Side-Chain Chemistry at the Interface of a Minibinder and a PTS Subunit IIA

The target was the PTS lactose/cellobiose transporter subunit IIA from Aerococcus, part of a bacterial sugar-uptake system. Its binding site posed a mixed chemical problem. Greasy side chains (Met9, Val12, Met13, Ile16, Val17 and Ile77) lined the helices and called for close-fitting nonpolar partners, but Glu10, Glu25, Glu28 and Lys58 placed charge beside them, Asn21 added a polar patch, and a loop at the start of the chain (Met1 to Met4) lay along one edge.

Target sequence: MKLMKQDQMETVMGIIVNAGNAKSETMEALKLIKEKEFVQARKKLNKANESLILAHKKQTELLTLEAQGTSVDVDLITIHSQDHLMNAITNYDLVKELIEIFEAL

The starting binder was a 75-residue minibinder whose second and third helices faced this site. Phe67 and Phe70 on helix 3 covered much of the greasy surface, while Arg42 and Arg45 on helix 2 both paired with the target's Glu10.

Starting binder sequence: SSESSLRSPEILRRFLSRVRRAAEKIDDPEEVEIIVESAESRVERLAESPDLTEEQFASSLDDLGDFLDFIAALQ

Predicted complex (target, then binder):
């Protein structure tokens, strides 16, 4: 933590927030699937994908900042942010498949 | 009213309480300053974002609070 600069902290918070936004939009898409509103569910997934792109940009920025060496605490904080991003990607991929399954029913 | 007045004061107060609790667990005043300034900057941007619903705003602050709890646990 003592090695984490303000730019690194802001970038990590950016990953967490954008991954969270993607997850929120993905869960709204799931609600729309339950209501058989598949066009609107796809629109929500498109918005979720926009947030994932922003989170990925922040992840790339973080890798550039970390190329100069890190502490164990900075590595753990980075891993924590990646968990949020991986969770959001997995939820997105799953709900995208659920749209196709339920629309075919 | 300002754009910040369109957001729930209760959600903001709850988040700022989480920031304070996390900051209390951190010994280094320079690290506290970085965490507090970064959280305040991020909240301000989220509060002003026209694309976020109030529910998404609250969820983003919950995620940031969980992250601050994680940082504090590293102490």
């Amino acid at each position: 933590m003592k090695l984490m600069k303000q730019d690194q902290m802001e970038t990590v918070m950016g990953i967490i927030v954008n991954a969270g936004n993607a997850k929120s939009e993905t869960m709204e898409a799931l609600k729309l699937i339950k209501e058989k509103e598949f066009v609107q569910a796809r629109k929500k997934l498109n918005k979720a994908n926009e947030s994932l792109i922003l989170a990925h940009k922040k992840q790339t920025e973080l890798l550039t900042l970390e190329a100069q060496g890190t502490s164990v605490d900075v590595d753990l904080i980075t891993i924590h942010s990646q968990d949020h991003l991986m969770n959001a990607i997995t939820n997105y991929d799953l709900v995208k498949e659920l749209i196709e399954i339920f629309e075919a029913l | 009213s300002s754009e910040s007045s369109l957001r729930s004061p209760e959600i903001l107060r709850r988040f700022l309480s989480r920031v304070r609790r996390a900051a209390e667990k951190i010994d280094d005043p320079e690290e506290v300053e970085i965490i507090v300034e970064s959280a305040e900057s991020r909240v301000e941007r989220l509060a002003e974002s026209p694309d976020l619903t109030e529910e998404q705003f609250a969820s983003s602050l919950d995620d940031l609070g969980d992250f601050l709890d994680f940082i504090a646990a590293l102490q």

Both the structures and the binding outcomes were computed, by scoring interfaces that a model had built, and nothing was measured. Each mutant below was compared with the reference, meaning the best design up to that point.

The first mutant combined Arg14→Asn on helix 1 with Arg42→Ile on helix 2. As long as both replacements were included, the binder was predicted to outbind the reference, so it became the new reference. Arg42 had formed a salt bridge with the target's Glu10 and rested against Val17, but it also sat near Lys58, a like charge. Ile42 gave up the salt bridge and touched Met13 instead. A likely reason for the gain is that a nonpolar side chain suits Met13 and no longer faces Lys58. Residue 14 had no steady target contact before or after, though the pair was never separated.

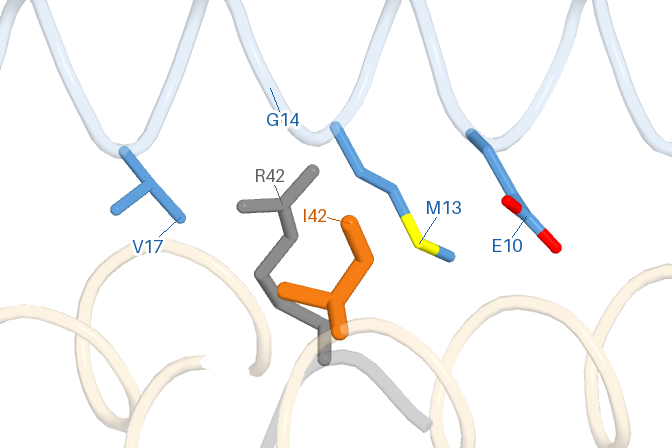
Arg42→Ile on the binder, with the old side chain in gray, the new one in orange, and the target's Glu10, Met13, Gly14 and Val17 in blue. Dashes in these pictures mark polar contacts in a single prediction; a bond that most other predictions lack is treated as absent in the text.

The next mutant carried Leu46→Val on helix 2, Leu52→Ser in the following loop and Leu64→Phe on helix 3. Computationally, this binder bound far less favorably than the reference, which was kept. In the reference, Leu46 lay against the target's Val17, Leu64 filled the space by Met13 and Val17, and Leu52 made only slight contact with Asn21. The mutant's interface was not modeled reliably, so its new contacts are unknown. Phe is bulkier than Leu and may have fitted poorly at 64, but three changes came together.

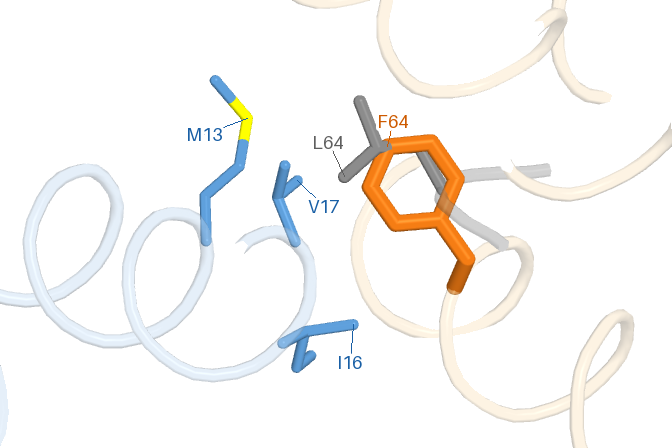
Leu64→Phe on the binder, near the target's Met13, Ile16 and Val17.

Then came Ile34→Phe on helix 2, with Leu64→Gly and Ile71→Gly on helix 3. With these replacements, the overall complex was predicted to be much more loosely bound, and the reference stayed as it was. Ile34 had nestled among the target's Leu3, Met4, Lys5, Gln6 and Met9, Leu64 had covered Met13 and Val17, and Ile71 had touched Met9 and Ile77. No trustworthy interface was available for the mutant. Gly has no side chain beyond hydrogen, so the loss of two greasy contacts probably contributed.

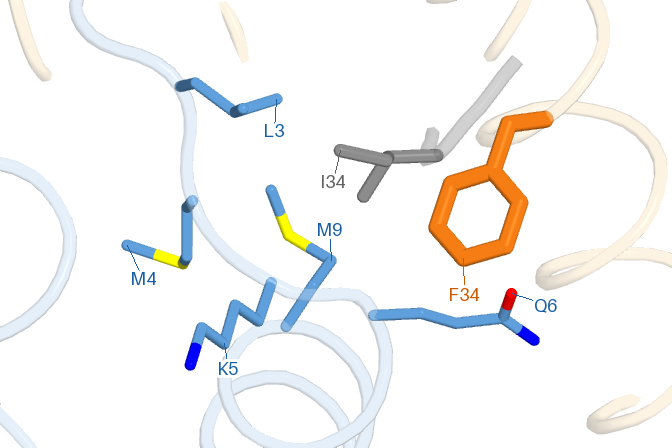
Ile34→Phe on the binder, laid onto the earlier design's pose beside the target's Leu3, Met4, Lys5, Gln6 and Met9.

Another mutant changed three helix 2 residues: Glu30→Tyr, Glu31→Lys and Leu46→Ile. As long as these were included, the binder was predicted to underperform the reference by a wide margin, and none was carried forward. Glu31 had used its side chain to hydrogen-bond to the backbone of the target's Leu3 and had rested on that residue. Glu30 had grazed Leu3, and Leu46 had met Val17. The mutant's contacts could not be modeled with confidence. Lys31 would bring positive charge toward a loop that contains Lys2, a plausible but unproven cause.

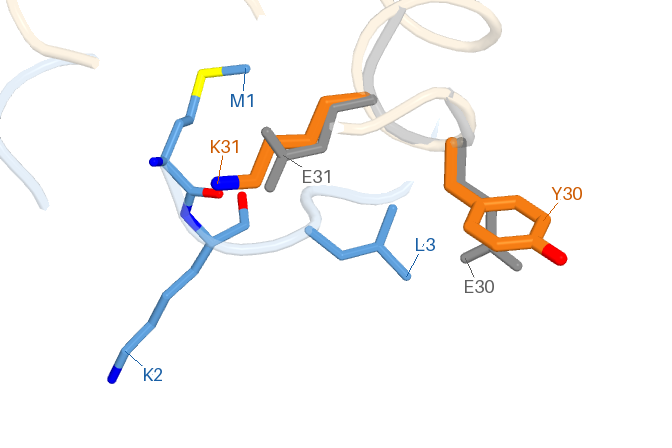
Glu30→Tyr and Glu31→Lys on the binder, laid onto the earlier design's pose beside the target's Met1, Lys2 and Leu3.

On helix 3, Ser60→His, Leu64→Ile and Phe70→Leu were introduced together. Computationally, the binder carrying them bound far less favorably than the reference, which remained in place. His60 kept Ser60's hydrogen bond to the target's Asn21 and its contact with Val17, and added Gly20. Ile64 exchanged Val17 for Ile16 while keeping Met13. Leu70, however, reached only His80, where Phe70 had also covered Ile77. Elsewhere, Arg45 lost its salt bridge with Glu10. The smaller, nonaromatic side chain at 70 may have left Ile77 less well covered, although the other changes cannot be excluded.

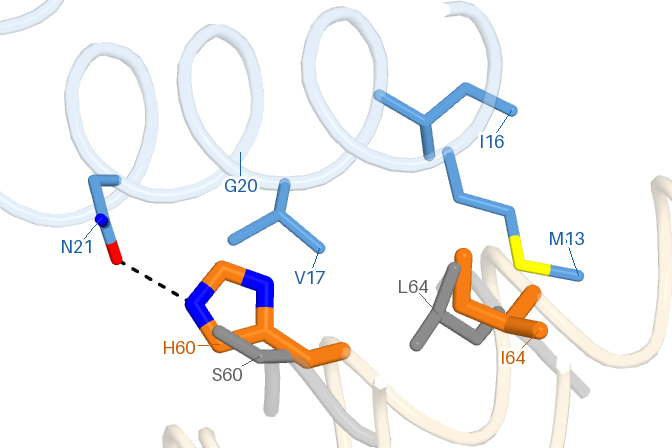
Ser60→His and Leu64→Ile on the binder, with the target's Met13, Ile16, Val17, Gly20 and Asn21.

The following mutant held Glu31→Asn and Ser41→Thr on helix 2, plus Thr53→Asp in the loop before helix 3. With these replacements, the overall complex was predicted to be more tightly bound, and all three entered the reference. Asn31's side chain hydrogen-bonded to the backbone of both Met1 and Leu3 on the target, where Glu31 had reached only Leu3. Thr41 hydrogen-bonded to Glu10, which Ser41 had scarcely met, and the unchanged Glu30 gained a salt bridge with Lys2. Residue 53 had no steady contact in either model. The added polar contacts probably helped, but their shares were not separated.

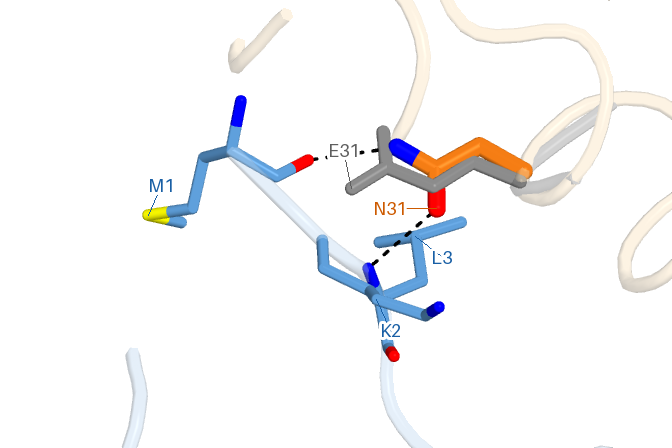
Glu31→Asn on the binder, beside the target's Met1, Lys2 and Leu3.

Asp51→Trp in the loop, Leu64→Tyr on helix 3 and Gln75→Glu at the end of the chain formed the next set. As long as they were included, the binder was predicted to fall far short of the reference, which did not change. Asp51 had come near the target's Lys47, Gln75 had lightly met Met1 and Leu3, and Leu64 had filled its place by Met13 and Val17. The new contacts could not be modeled dependably. Tyr64 would set a larger, partly polar side chain against a greasy surface, which may have been unfavorable.

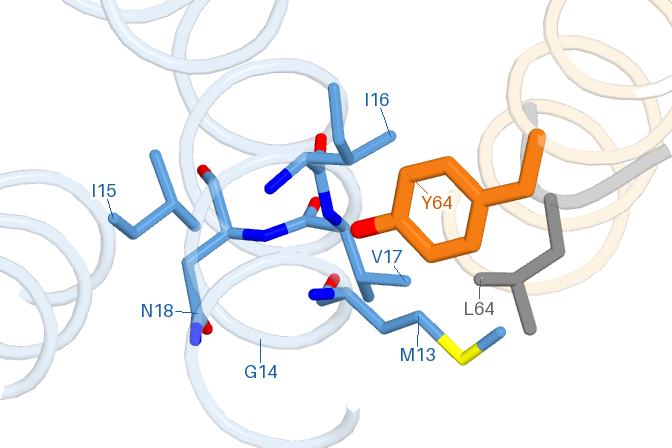
Leu64→Tyr on the binder, laid onto the earlier design's pose near the target's Met13, Gly14, Ile15, Ile16, Val17 and Asn18.

Helix 2 was altered again with Glu30→Tyr, Asn31→Glu and Ile35→Tyr. Computationally, this binder bound far less favorably than the reference, and none of the three was kept. In the reference, Glu30 paired with the target's Lys2, Asn31 hydrogen-bonded to the backbone of Met1 and Leu3, and Ile35 rested on Leu3. The mutant gave no reliable interface. Tyr30 carries no charge with which to hold Lys2, so loss of that salt bridge is one likely factor among three changes.

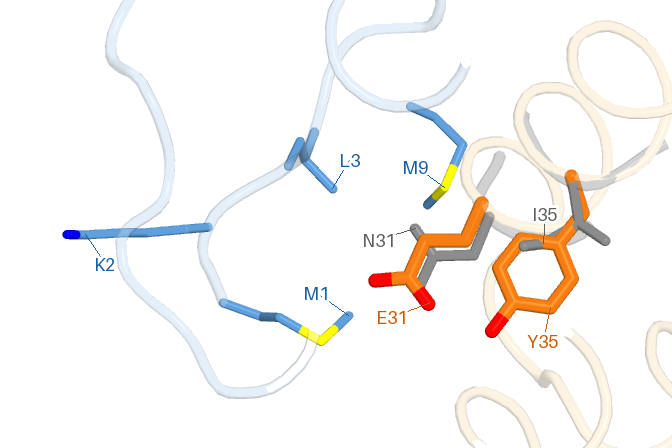
Asn31→Glu and Ile35→Tyr on the binder, beside the target's Met1, Lys2, Leu3 and Met9.

Glu37→Lys on helix 2, Asp51→Ser in the loop and Phe70→Trp on helix 3 were then combined. With them, the overall complex was predicted to be much more loosely bound, so the reference was retained. Trp70 still met the target's Leu76, Ile77 and His80, just as Phe70 had. Lys37 touched Gln6, while Ser51 lost the slight contact with Lys47. Farther away, Glu30 lost its salt bridge with Lys2, and Asn31 lost its hydrogen bond to Leu3's backbone. Those losses may have mattered, but the contacts do not show which replacement caused them.

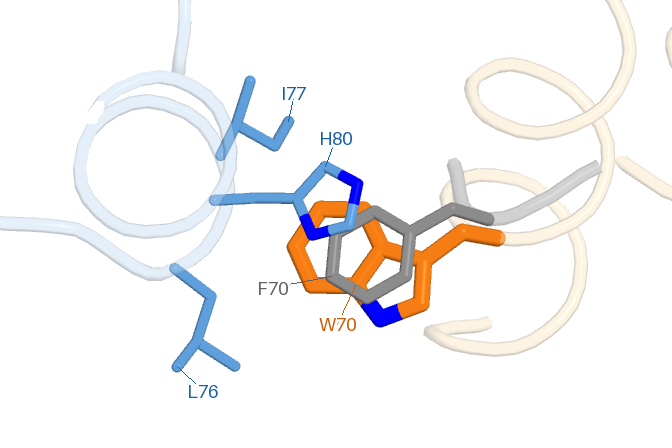
Phe70→Trp on the binder, in the mutant with Glu37→Lys and Asp51→Ser, beside the target's Leu76, Ile77 and His80.

Phe70→Trp appeared again, this time with Ile42→Val and Leu46→Ile on helix 2. As long as these replacements were included, the binder was predicted to track the reference closely, and the reference was left unchanged. Val42 kept contact with the target's Glu10 and Met13, and Ile46 stayed against Val17. Trp70 held Ile77 and His80 but not Leu76. Each replacement preserved a nonpolar or aromatic character, which probably explains the small overall effect.

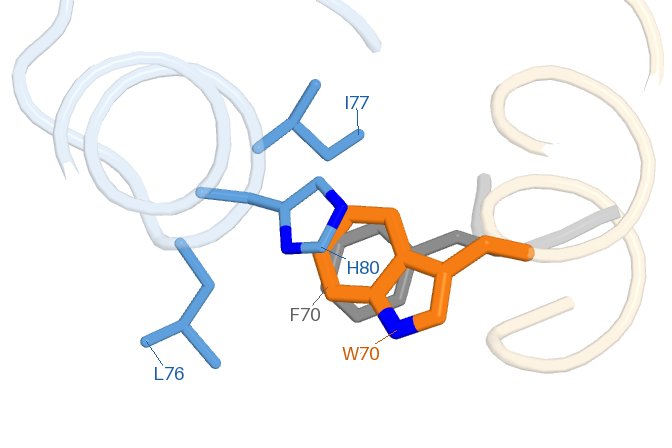
Phe70→Trp on the binder, in the mutant with Ile42→Val and Leu46→Ile, beside the target's Leu76, Ile77 and His80.

Asn31→Glu and Ser38→Ala on helix 2 were joined by Phe70→Leu on helix 3. Computationally, the binder carrying them bound far less favorably than the reference, which was kept. Glu31 still touched the target's Leu3 but lost both backbone hydrogen bonds, and Glu30 lost its salt bridge with Lys2. Ala38 held Met9 and Met13 and added Glu10, so its own contacts do not account for the drop. Leu70 again met only His80. The lost polar contacts and the missing aromatic ring are both plausible causes.

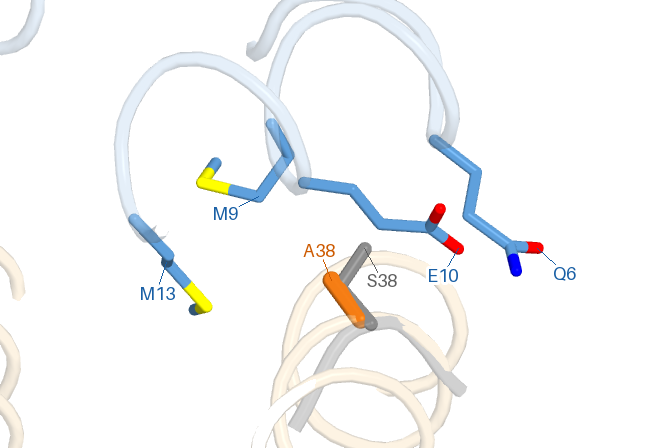
Ser38→Ala on the binder, near the target's Gln6, Met9, Glu10 and Met13.

Three helix 3 replacements followed: Glu55→Lys, Asp63→Ser and Ile71→Val. With them, the overall complex was predicted to be more tightly bound, and all three joined the reference. Lys55 formed a salt bridge with the target's Glu28, where Glu55 had held no steady contact. Val71 kept Leu3 and Ile77 but released Met9, which Ile35 now touched. Ser63, like Asp63, stayed at the margin near Ile16 and Gly20, and Ser59 gained a hydrogen bond to Asn21. The opposite charges of Lys55 and Glu28 offer the clearest explanation, though not an isolated one.

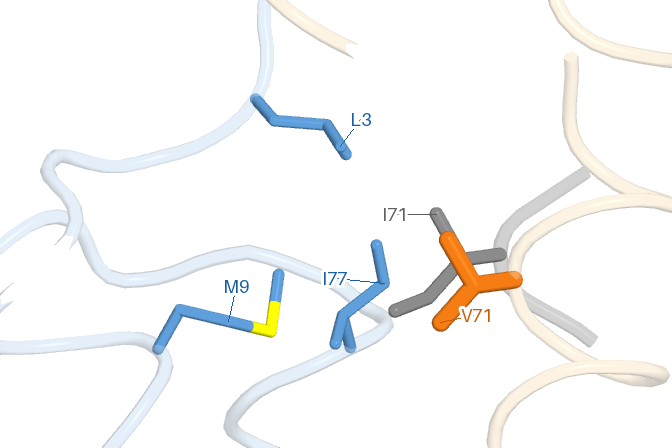
Ile71→Val on the binder, beside the target's Leu3, Met9 and Ile77.

Ser38→Glu on helix 2, Asp51→Glu in the loop and Ser59→Leu on helix 3 came next. As long as they were included, the binder was predicted to underperform the reference greatly, and the reference stood. Ser38 had rested on the target's Met9 and Met13, Asp51 had lain near Lys47, and Ser59 had hydrogen-bonded to Asn21. The mutant's interface was too uncertain to read. Glu38 would put negative charge beside two methionines and near Glu10, a likely penalty.

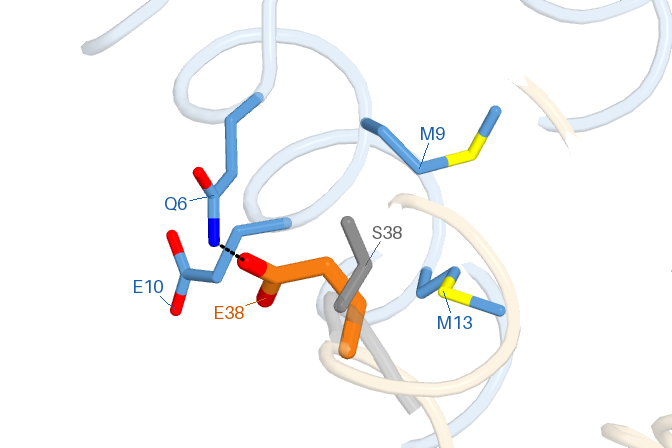
Ser38→Glu on the binder, near the target's Gln6, Met9, Glu10 and Met13.

A further mutant paired Ser38→Tyr and Leu46→Tyr on helix 2 with Phe70→Leu on helix 3. Computationally, it bound far less favorably than the reference, which was not replaced. Ser38 had met the target's Met9 and Met13, Leu46 had met Val17, and Phe70 had covered Ile77 and His80. No dependable contacts were modeled for the new side chains. Two much larger residues on helix 2 may have crowded the interface, but Leu70 was present as well.

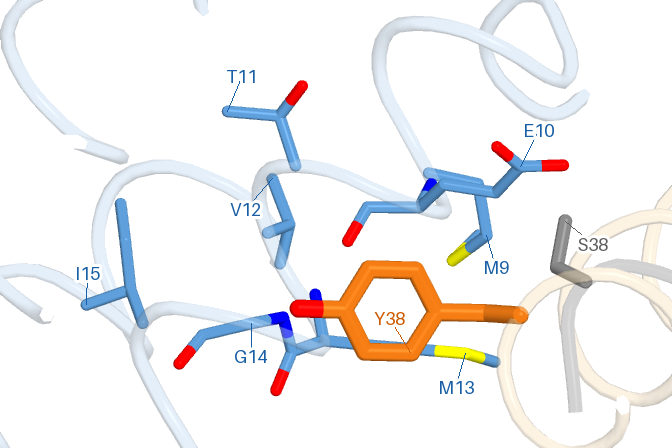
Ser38→Tyr on the binder, laid onto the earlier design's pose near the target's Met9, Glu10, Thr11, Val12, Met13, Gly14 and Ile15.

Ile35→Trp on helix 2 was combined with Val71→Met on helix 3. With both, the overall complex was predicted to be much more loosely bound, and neither was carried forward. Trp35 kept the target's Met9 but lost Leu3. Met71 gained Met9 and kept Ile77, yet it also lost Leu3. Asn31's hydrogen bonds to the backbone of Met1 and Leu3 disappeared too. The bulkier side chains may have disturbed the fit around the target's first loop.

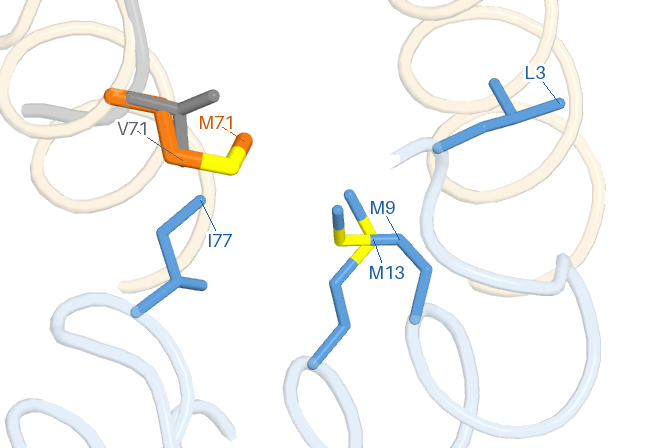
Val71→Met on the binder, beside the target's Leu3, Met9, Met13 and Ile77.

Ser59→Val on helix 3 was tested alone. As long as it was included, the binder was predicted to outbind the reference, and the replacement was carried forward. Ser59 had hydrogen-bonded to the target's Asn21. Val59 gave up that bond but lay against both Asn21 and Ser24, and Lys55 came into closer contact with Glu28. Since nothing else changed, the predicted gain belongs to this replacement. Val's larger nonpolar surface probably more than repaid the lost hydrogen bond.

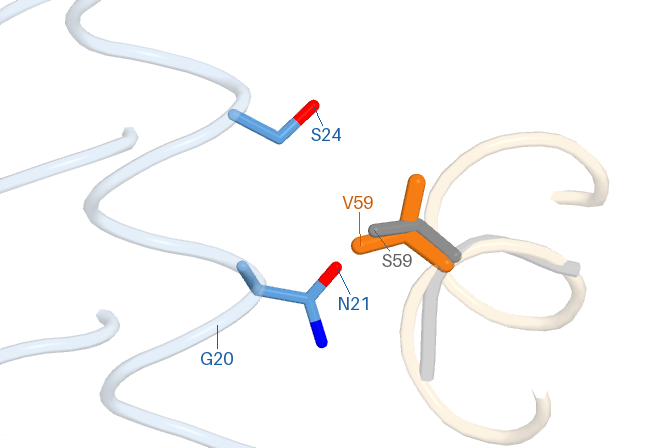
Ser59→Val on the binder, beside the target's Gly20, Asn21 and Ser24.

The last mutant brought together Asp28→Val in the loop before helix 2, Ile35→Val on helix 2 and Ser60→Tyr on helix 3. Computationally, it bound far less favorably than the reference, which was retained. Asp28 had made no steady target contact, Ile35 had covered Leu3 and Met9, and Ser60 had met Val17 and hydrogen-bonded to Asn21. The mutant's own contacts could not be modeled reliably. Tyr60 is much larger than Ser60 and may not have fitted, though the other two changes remain possible contributors.

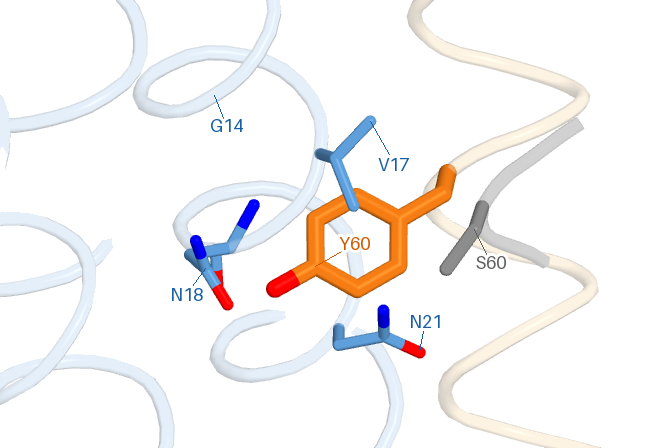
Ser60→Tyr on the binder, laid onto the earlier design's pose near the target's Gly14, Val17, Asn18 and Asn21.

The best design overall was therefore the reference that had gained Ser59→Val. It was predicted to bind far better than the starting binder, and it carried Arg14→Asn, Glu31→Asn, Ser41→Thr, Arg42→Ile, Thr53→Asp, Glu55→Lys, Ser59→Val, Asp63→Ser and Ile71→Val.

Final binder sequence: SSESSLRSPEILRNFLSRVRRAAEKIDDPENVEIIVESAETIVERLAESPDLDEKQFAVSLDSLGDFLDFVAALQ

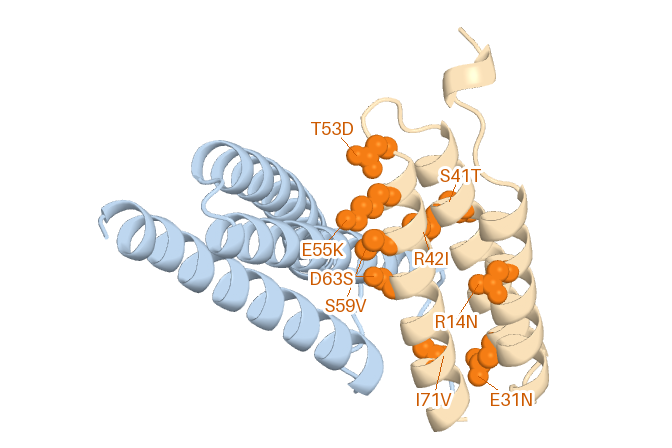
The whole final complex, with the target in pale blue, the binder in pale orange, and the side chains that differ from the start shown as orange spheres.

Taken together, the predictions favored a binder with a greasy center and selective polar contacts at its edges. Phe67, never altered, covered Met9, Val12, Met13, Ile16, Ile77 and His80 on the target. At 70 they favored an aromatic residue: every mutant with Leu there fell far behind, while Trp kept pace in one combination and failed in another. Leu64 was best left alone, since Phe, Gly, Ile and Tyr all appeared in much weaker mutants. Position 42 suited a medium-sized nonpolar residue, Ile or Val, and 46 suited Leu, with Ile tolerated in one of two combinations. At 71, Val was favored, while Gly and Met came with large losses.

Around that center, the predictions favored Glu30 facing Lys2, Asn31 holding the backbone of the first loop, Lys55 facing Glu28, and Val59 over Asn21 and Ser24. They also favored keeping Ile35, and keeping the small Ser38 and Ser60, as every replacement tried at those three positions accompanied a large predicted loss. The things to avoid were bulky residues at 38 and 60, negative charge at 38, and changes that cost the contacts with the first loop. Apart from Ser59→Val, these lessons came from replacements made in groups, so they are best treated as leads to test one at a time. Whether any of these designs truly binds remains unknown.